# Shaping an antibody against a tail fiber assembly protein

The target is a tail fiber assembly protein from Enterobacteriaceae, or possibly one domain of it.

Target sequence: MVNIKNFTPGNPKTPEQLELANKHRVLFLFSEDGQEWYEAQKQFAADTIKFSYDSDGVIRSISRDVSALWPVNMSVAEVADTTANREWISAAAGGLMVRTL

The site spans the target's N-terminus, strands carrying Phe51, Tyr53 and Val79, a loop from Asp54 to Ile59, and a helical stretch from Thr83 to Ala93. The binder is an antibody Fv.

Starting binder: VH: QVQLVQSGAEVKKPGSSVKVSCKASGGTFKLYGFSWVRQAPGQGLEWMGGIILLLDKTNYAQKFQGRVTITADESTSTAYMELSSLRSEDTAVYYCARSRVFQEPEEPEDDSGRNIWGQGTTVTVSS VL: QSALTQPASVSASPGQSITISCTGTSSDIGGYSTVSWYQQHPGKAPKLLIFDDSKRPSGVSHRFSGSKSGNTASLTISGLQAEDEADYYCASTLGITREVFGTGTKVTVL

Modelled complex:
């Protein structure tokens, strides 16, 4: 199961990233171990539940589609898509809307 | 079924540290979240902190911030709580509890009894 | 960080029903949280009775029921039995791991 910690805004590091930043004026996110968010998304399985959580452990977003998350100053993890895991995440999120899975 | 077995009672002097262990038997340790809760004689339950192993995420109660360290060793299926700068007020029974369990797709159902407590560890701080 | 408020004690005769309140604030019970209830007999570790506000684990009697409204959670014990004499604690779980316990309620069966 993937858990990638503490994405923060950073400068583009590759020619492709630089071109995207110049054309679209967007921020890039990098994890504390240096992973870029778009590339890091490839590690997540298609049939898992992904969620972002902040430094206090509060869940801020939940989706089966990892590209729906924008984890500014957050970590991103995945768990198996089971009834027990869905219930746990919803409970920990305090009633945040969960996308249809 | 999962059981949590804690280390034995300890007698400590003020200013020292104590490290309590909590060994899980059964199940898949990496999927667990643990809480550490203490109870002074004649007093209520007090949450000290917790850890989610899968996320490597630890939270501490503000009262204990700076004095408590919660860790885990996956190779021995053991969670730890270390409390430093002990005072007589730290005399209590210290409990570990499995507060969360993630579900694997192929695993048997979790019966919602996923919160399981260790037997407690008495720590006495005396001069 | 502040303990949730419970009555210090409640007593009733066998067969009666009692309700234990657990009152917090909008940042614990009324916030993004779930409430659990624990039973503790003298010298024993706590035992989970209710989780996620109102759910019972396998093996817990249907005599125990939980509810939450606003900043208050409630545990109801119906058909009170001698073995229900114990201390009862609520706890609010905030986010992934953070918990706050209630002050505890001693239940006496007369």
């Amino acid at each position: 199961m993937v858990n990638i910690k503490n994405f923060t805004p950073g400068n583009p590091k590759t020619p492709e990233q630089l071109e995207l930043a110049n054309k679209h004026r967007v921020l890039f996110l990098f994890s504390e171990d240096g992973q870029e968010w778009y590339e890091a998304q490839k590690q997540f399985a298609a049939d898992t539940i992904k969620f972002s959580y902040d430094s206090d452990g509060v869940i801020r977003s939940i989706s089966r589609d990892v590209s729906a998350l924008w984890p500014v100053n957050m970590s991103v993890a995945e768990v198996a898509d089971t009834t027990a895991n869905r219930e746990w995440i919803s409970a920990a999120a305090g009633g945040l809307m969960v996308r249809t899975l | 079924q999962v059981q949590l077995v804690q280390s034995g009672a300890e007698v400590k002097k003020p200013g020292s540290s104590v490290k309590v262990s909590c060994k899980a038997s059964g199940g898949t340790f990496k999927l667990y979240g643990f809480s550490w809760v203490r109870q002074a004689p004649g007093q209520g339950l007090e949450w000290m902190g917790g850890i989610i192993l899968l996320l490597d995420k630890t939270n501490y109660a503000q009262k204990f911030q700076g004095r408590v360290t919660i860790t885990a060793d996956e190779s021995t299926s053991t969670a730890y709580m270390e409390l430093s700068s002990l005072r007589s007020e730290d005399t209590a029974v210290y409990y570990c509890a499995r507060s969360r369990v993630f579900q694997e797709p192929e695993e048997p159902e979790d019966d919602s009894g996923r919160n399981i407590w260790g037997q407690g560890t008495t720590v006495t701080v005396s001069s | 960080q502040s303990a949730l408020t419970q009555p210090a004690s409640v007593s009733a005769s066998p067969g009666q029903s009692i309700t234990i309140s657990c009152t917090g604030t909008s940042s614990d019970i009324g916030g993004y949280s779930t409430v659990s209830w624990y039973q503790q007999h003298p010298g024993k570790a706590p035992k989970l009775l209710i989780f996620d506000d109102s759910k019972r684990p396998s093996g817990v009697s249907h005599r125990f029921s939980g509810s939450k409204s606003g900043n208050t959670a409630s545990l109801t014990i119906s058909g009170l039995q001698a073995e229900d004499e114990a201390d009862y604690y609520c706890a609010s779980t905030l986010g992934i791991t953070r918990e706050v316990f209630g002050t505890g309620t001693k239940v006496t069966v007369l």

Numbering is sequential along each chain. Binder residues are marked VH or VL, and unmarked residues belong to the target. Each variant is made from, and compared with, the template, the best design so far. All structures and binding effects are predictions from modelled interfaces, not measurements.

## The CDR-H2 and CDR-L1 loops

Problem: The starting template has no reliable modelled placement, so its contacts are unknown. Is VH Leu54Val, in CDR-H2, a predicted improvement or a regression?

Solution: A regression. The shorter, β-branched side chain leaves the placement uncertain, so contacts offer no explanation.

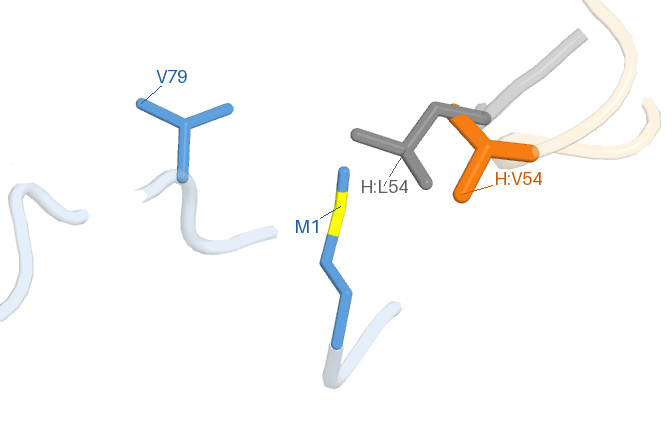
VH Leu54Val near Met1 and Val79, with the old side chain gray, the new one orange and target residues blue. In every panel, a dashed line is a polar contact in that particular model; the text goes by what most predictions agree on, which may be fewer bonds.

Problem: VH Leu55Glu puts a negative charge at the next position. Is the predicted effect on affinity positive, negative or null?

Solution: Negative. The complex stays ill-defined, though losing a hydrophobic side chain may matter.

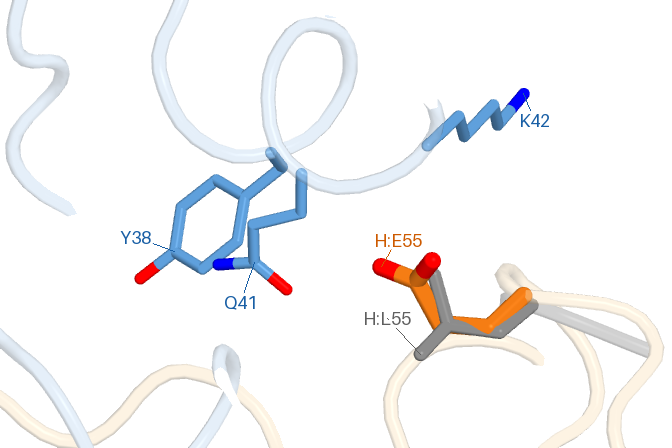
VH Leu55Glu near Tyr38, Gln41 and Lys42, with the old binder laid onto the new pose.

Problem: VH Asp56Asn removes a charge from the same loop while keeping the shape. How does it alter predicted recognition?

Solution: Recognition worsens. With neither design reliably placed, no particular lost interaction can be blamed.

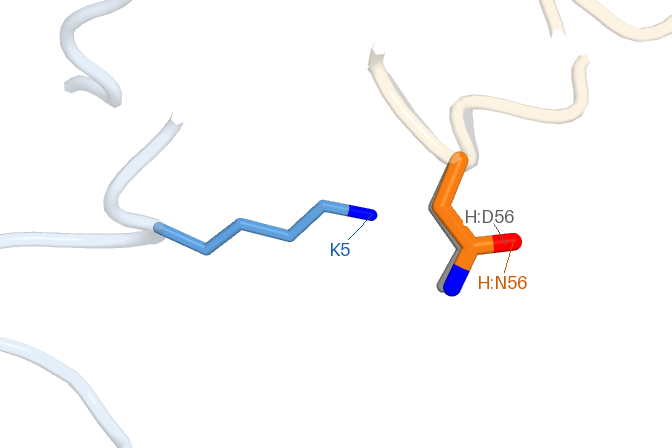
VH Asp56Asn near Lys5.

Problem: VL Tyr32Phe removes a hydroxyl from CDR-L1. Is the binder expected to hold on any differently?

Solution: Yes, its predicted hold weakens. The model is too uncertain to show what the hydroxyl contributes.

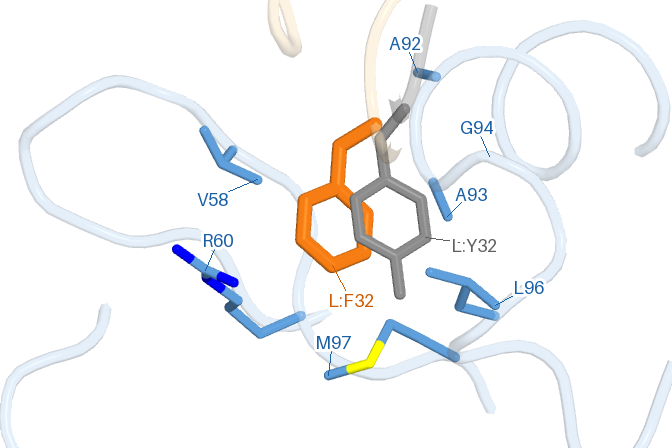
VL Tyr32Phe with nearby target residues, including Val58, Arg60, Ala93 and Gly94.

Problem: VH Leu55Asn trades a hydrocarbon side chain for a neutral amide. Is the binder predicted to attach better?

Solution: No, less well, and still with no settled position. Since an amide also loses, glutamate's charge is probably not the whole explanation here.

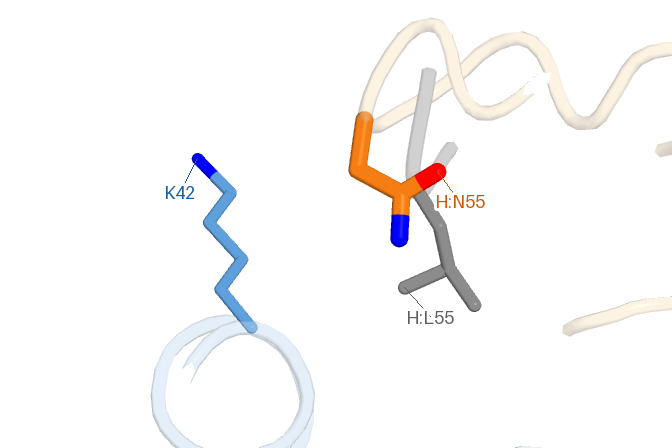
VH Leu55Asn near Lys42, with the old binder laid onto the new pose.

Problem: VL Ser33Leu adds hydrophobic bulk to CDR-L1. What is the predicted effect on binding?

Solution: Negative. No dependable interface emerges to say why, and the starting design remains the template.

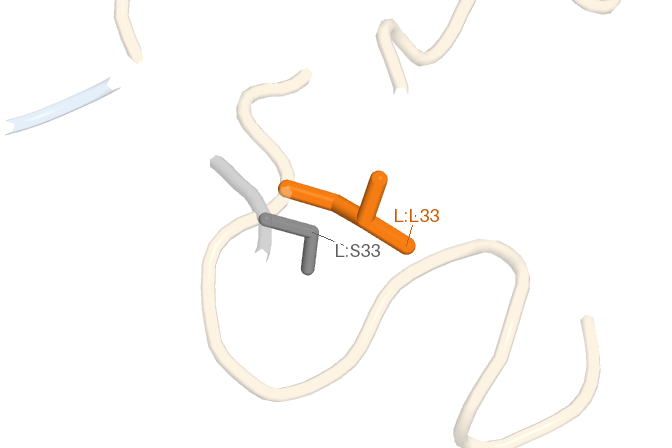
VL Ser33Leu, with no target residue close enough to draw.

## CDR-H3 and the tip of CDR-H2

Problem: VH Val101Ser makes a CDR-H3 residue smaller and polar. Its earlier contacts are likewise unknown. Is this a predicted improvement or a regression?

Solution: A large improvement, and the variant becomes the template. The complex now has a well-defined arrangement, yet VH Ser101 only grazes Trp88. The benefit is probably indirect: serine may let the loop take a shape that seats its neighbours.

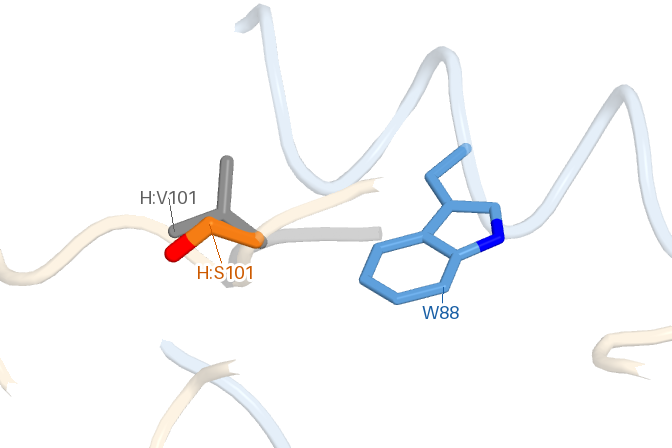
VH Val101Ser beside Trp88.

Problem: Consider VH Leu55Gln/Gln103Asn. VH Leu55 rests against Asn3, Phe51 and Tyr53, with a backbone hydrogen bond to Asn3. VH Gln103 lies against Thr82 and Ala84, hydrogen-bonds to Thr82, and makes a backbone hydrogen bond to Asn85. Is the predicted effect on affinity positive, negative or null?

Solution: Strongly negative, and the defined placement is lost. Glutamine may suit the aromatic patch poorly, and the shorter asparagine may fall short of Thr82, but the pair cannot separate these effects.

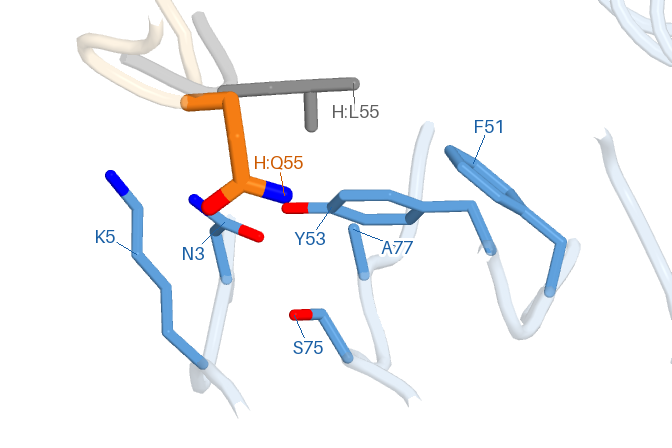
VH Leu55Gln laid onto the template's pose, near Asn3, Lys5, Phe51 and Tyr53.

Problem: VH Leu55Asn returns, now on the template in which leucine covers Phe51 and Tyr53. How does it alter predicted recognition?

Solution: Recognition worsens sharply, and the binder has no dependable position. This mutation suffices alone, probably because a polar amide is costly to bury against aromatic rings.

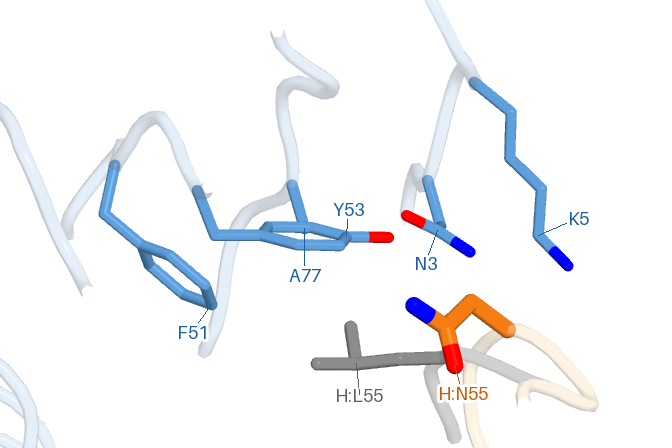
VH Leu55Asn laid onto the template's pose, near Asn3, Phe51 and Tyr53.

Problem: VH Leu55Lys offers the same patch a long aliphatic chain with a positive tip. Is the binder expected to hold on any differently?

Solution: Yes, its predicted hold is much weaker, and the placement again becomes uncertain. Acidic, neutral polar and basic replacements have all lost, suggesting that this position needs a nonpolar side chain.

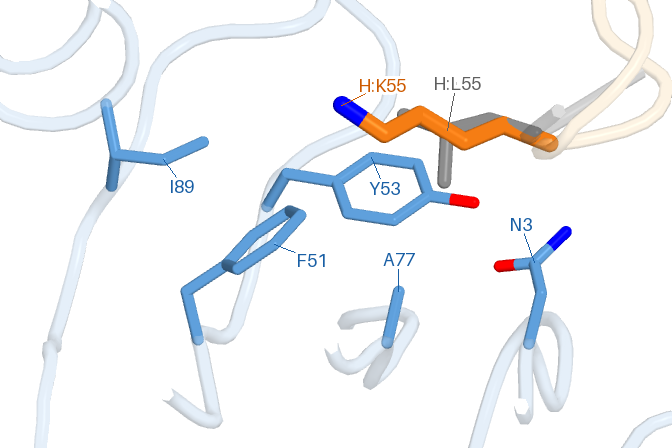
VH Leu55Lys laid onto the template's pose, near Phe51, Tyr53 and Ile89.

## Around the target's Asp54–Ile59 loop

Problem: VL Ile96Leu moves a side-chain branch in CDR-L3. The isoleucine contacts Gly57, Ile59 and Ala92, and shares a backbone-to-backbone hydrogen bond with Gly57. Is the binder predicted to attach better?

Solution: Yes, far better, and this becomes the template. Leucine keeps the hydrogen bond, Ile59 and Ala92, and trades packing on Gly57 for Trp88. Elsewhere, VH Lys57 meets Ser55, VH Asn59 hydrogen-bonds to the Ser55 backbone, and VL Arg98 meets Asp56, while VL Tyr32 leaves Val58. The gain may reflect this wider reseating as well as nonpolar contact with the tryptophan.

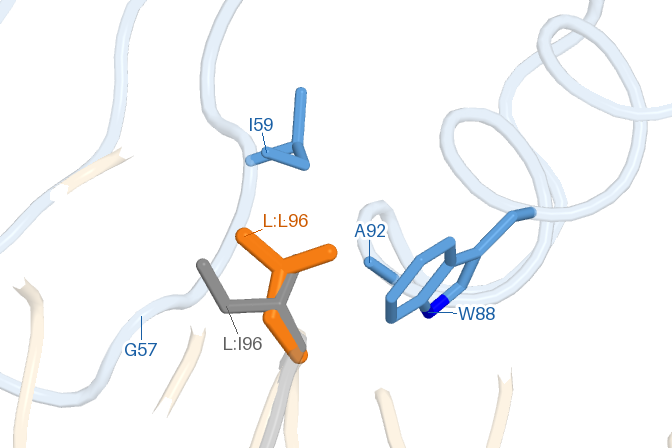
VL Ile96Leu among Gly57, Ile59, Trp88 and Ala92.

Problem: Take VH Lys57Leu/Pro105Val. In CDR-H2, VH Lys57 lies against Ser55 and hydrogen-bonds to its backbone. In CDR-H3, VH Pro105 touches Ala80. What is the predicted effect on binding?

Solution: Positive, and both mutations enter the template. VH Leu57 settles on Tyr53, while VH Val105 just brushes Thr82. VH Leu55 gains a backbone hydrogen bond to Tyr53, and VH Glu106 now contacts Thr82 and hydrogen-bonds to the Thr83 backbone. The salt bridge from VH Asp56 to Lys5 is lost. Better cover of the aromatic ring and a less constrained CDR-H3 are both plausible causes, so neither mutation takes sole credit.

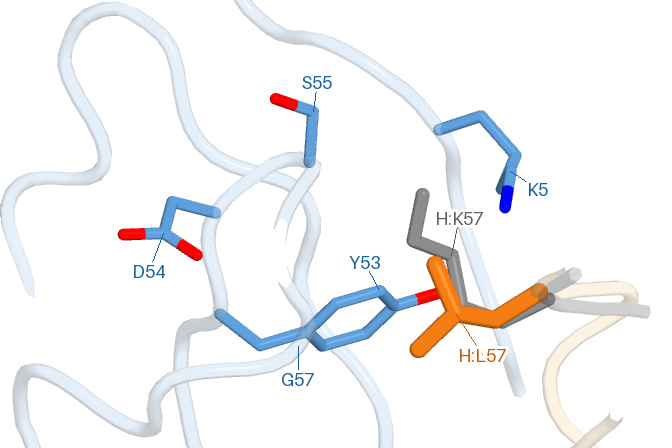
VH Lys57Leu near Lys5, Tyr53, Ser55 and Gly57.

## The N-terminus, helix and neighbouring contacts

Problem: VH Leu54Phe enlarges a side chain that rests on Met1. Is it a predicted improvement or a regression?

Solution: Neither; it performs on par, and the template stays. The ring touches Met1, Val2, Asn3 and Val79, and the residue gains a backbone hydrogen bond to Asn3. VH Leu31 reaches Met1, VH Asp56 reaches Lys5 and VH Leu57 reaches Gly57, but VH Glu104 leaves Met1. The N-terminus may be too flexible to reward the extra contact.

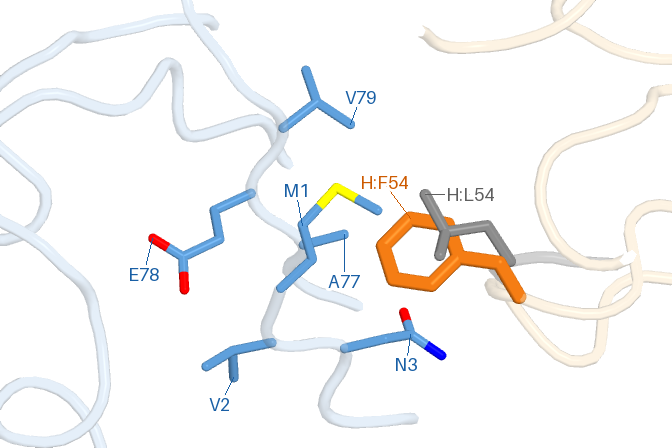
VH Leu54Phe near Met1, Val2, Asn3 and Val79.

Problem: Consider VH Glu106Asp/VL Leu96Ile. VH Glu106 contacts Thr82 and hydrogen-bonds to Thr83, including its backbone. VL Leu96 nestles against Ile59, Trp88 and Ala92 and bonds to the Gly57 backbone. Is the predicted effect on affinity positive, negative or null?

Solution: Essentially null, so neither is kept. The shorter aspartate retains Thr82 but loses the bonds to Thr83. Isoleucine keeps the backbone bond and Ala92, exchanges Ile59 for Gly57, and this time touches Trp88. Reaching the tryptophan may therefore matter more than which isomer does it, although the mutations could be offsetting each other.

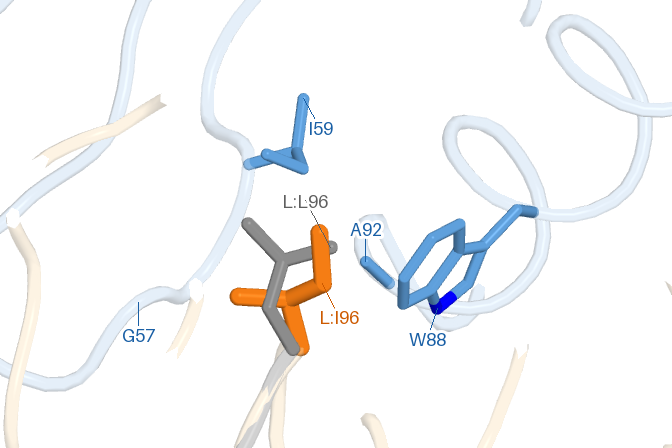
VL Leu96Ile among Gly57, Ile59, Trp88 and Ala92.

Problem: VL Leu94Asn makes a CDR-L3 residue polar where it leans on Val58. How does it alter predicted recognition?

Solution: Recognition is about the same, and the template stands. Asparagine makes only glancing contact with Asp56 and Val58, suggesting that this hydrophobic contact contributes little.

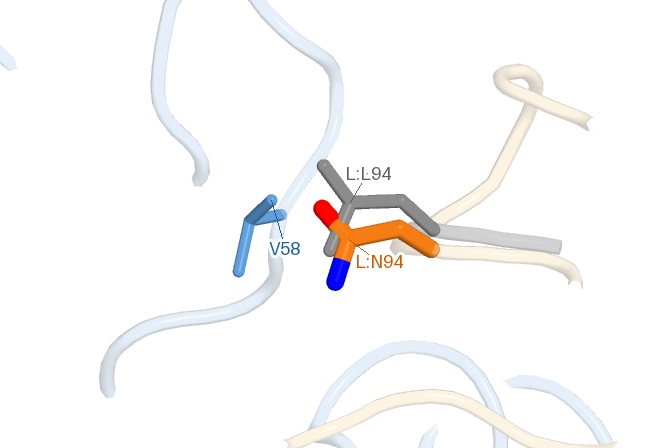
VL Leu94Asn beside Val58.

Problem: VH Leu31Ile changes the branching of a CDR-H1 residue that skims Trp88. Is the binder expected to hold on any differently?

Solution: Yes, its predicted hold weakens. Isoleucine has no consistent target contact, while VL Tyr32 picks up Val58 and Ala93. So faint a lost contact hardly explains the result; β-branching may disturb the loop.

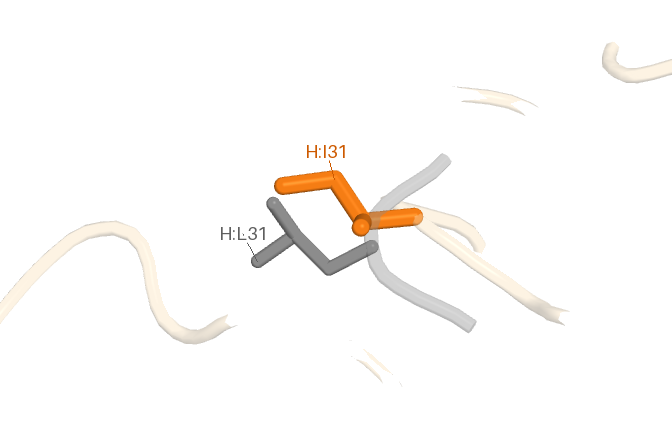
VH Leu31Ile, with no target residue close enough to draw.

## The assembled interface

The best design carries VH Val101Ser/Lys57Leu/Pro105Val and VL Ile96Leu. It is predicted to bind far better than the start, with a well-defined interface.

Final binder: VH: QVQLVQSGAEVKKPGSSVKVSCKASGGTFKLYGFSWVRQAPGQGLEWMGGIILLLDLTNYAQKFQGRVTITADESTSTAYMELSSLRSEDTAVYYCARSRSFQEVEEPEDDSGRNIWGQGTTVTVSS VL: QSALTQPASVSASPGQSITISCTGTSSDIGGYSTVSWYQQHPGKAPKLLIFDDSKRPSGVSHRFSGSKSGNTASLTISGLQAEDEADYYCASTLGLTREVFGTGTKVTVL

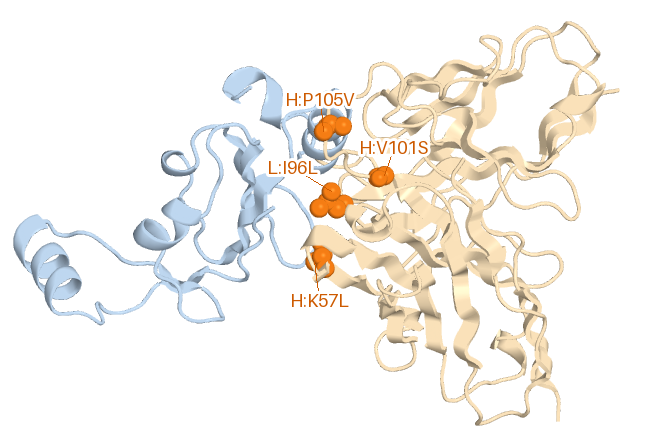
The whole final complex, with the target pale blue, the binder pale orange and side chains that differ from the start as orange spheres.

## What this target wants

The predictions favor nonpolar cover for the target's aromatic residues. VH Leu55 on Phe51 and Tyr53 is the best-supported requirement, with VH Leu57 joining it on Tyr53. Trp88 is surrounded by VH Ile52, Arg100 and Phe102 and by VL 96, which suits an aliphatic side chain that reaches the ring while its backbone bonds to Gly57. At VH 101, small, polar serine is strongly preferred to valine.

Polar contacts complete the modelled interface, though their individual worth is untested. VH Gln103 bonds to Thr82, VH Arg114 and VL Lys55 form salt bridges with Glu87, and VL Arg98 pairs with Asp56. VL Asp52 sits near the like-charged Glu87, a possible liability.

Above all, the predictions argue against polar or charged side chains at VH 55. They also disfavor isoleucine at VH 31 and, on the weaker evidence of the unsettled starting design, VH Val54, VH Asn56, VL Phe32 and VL Leu33. Phenylalanine at VH 54 and asparagine at VL 94 are tolerated but bring no predicted gain.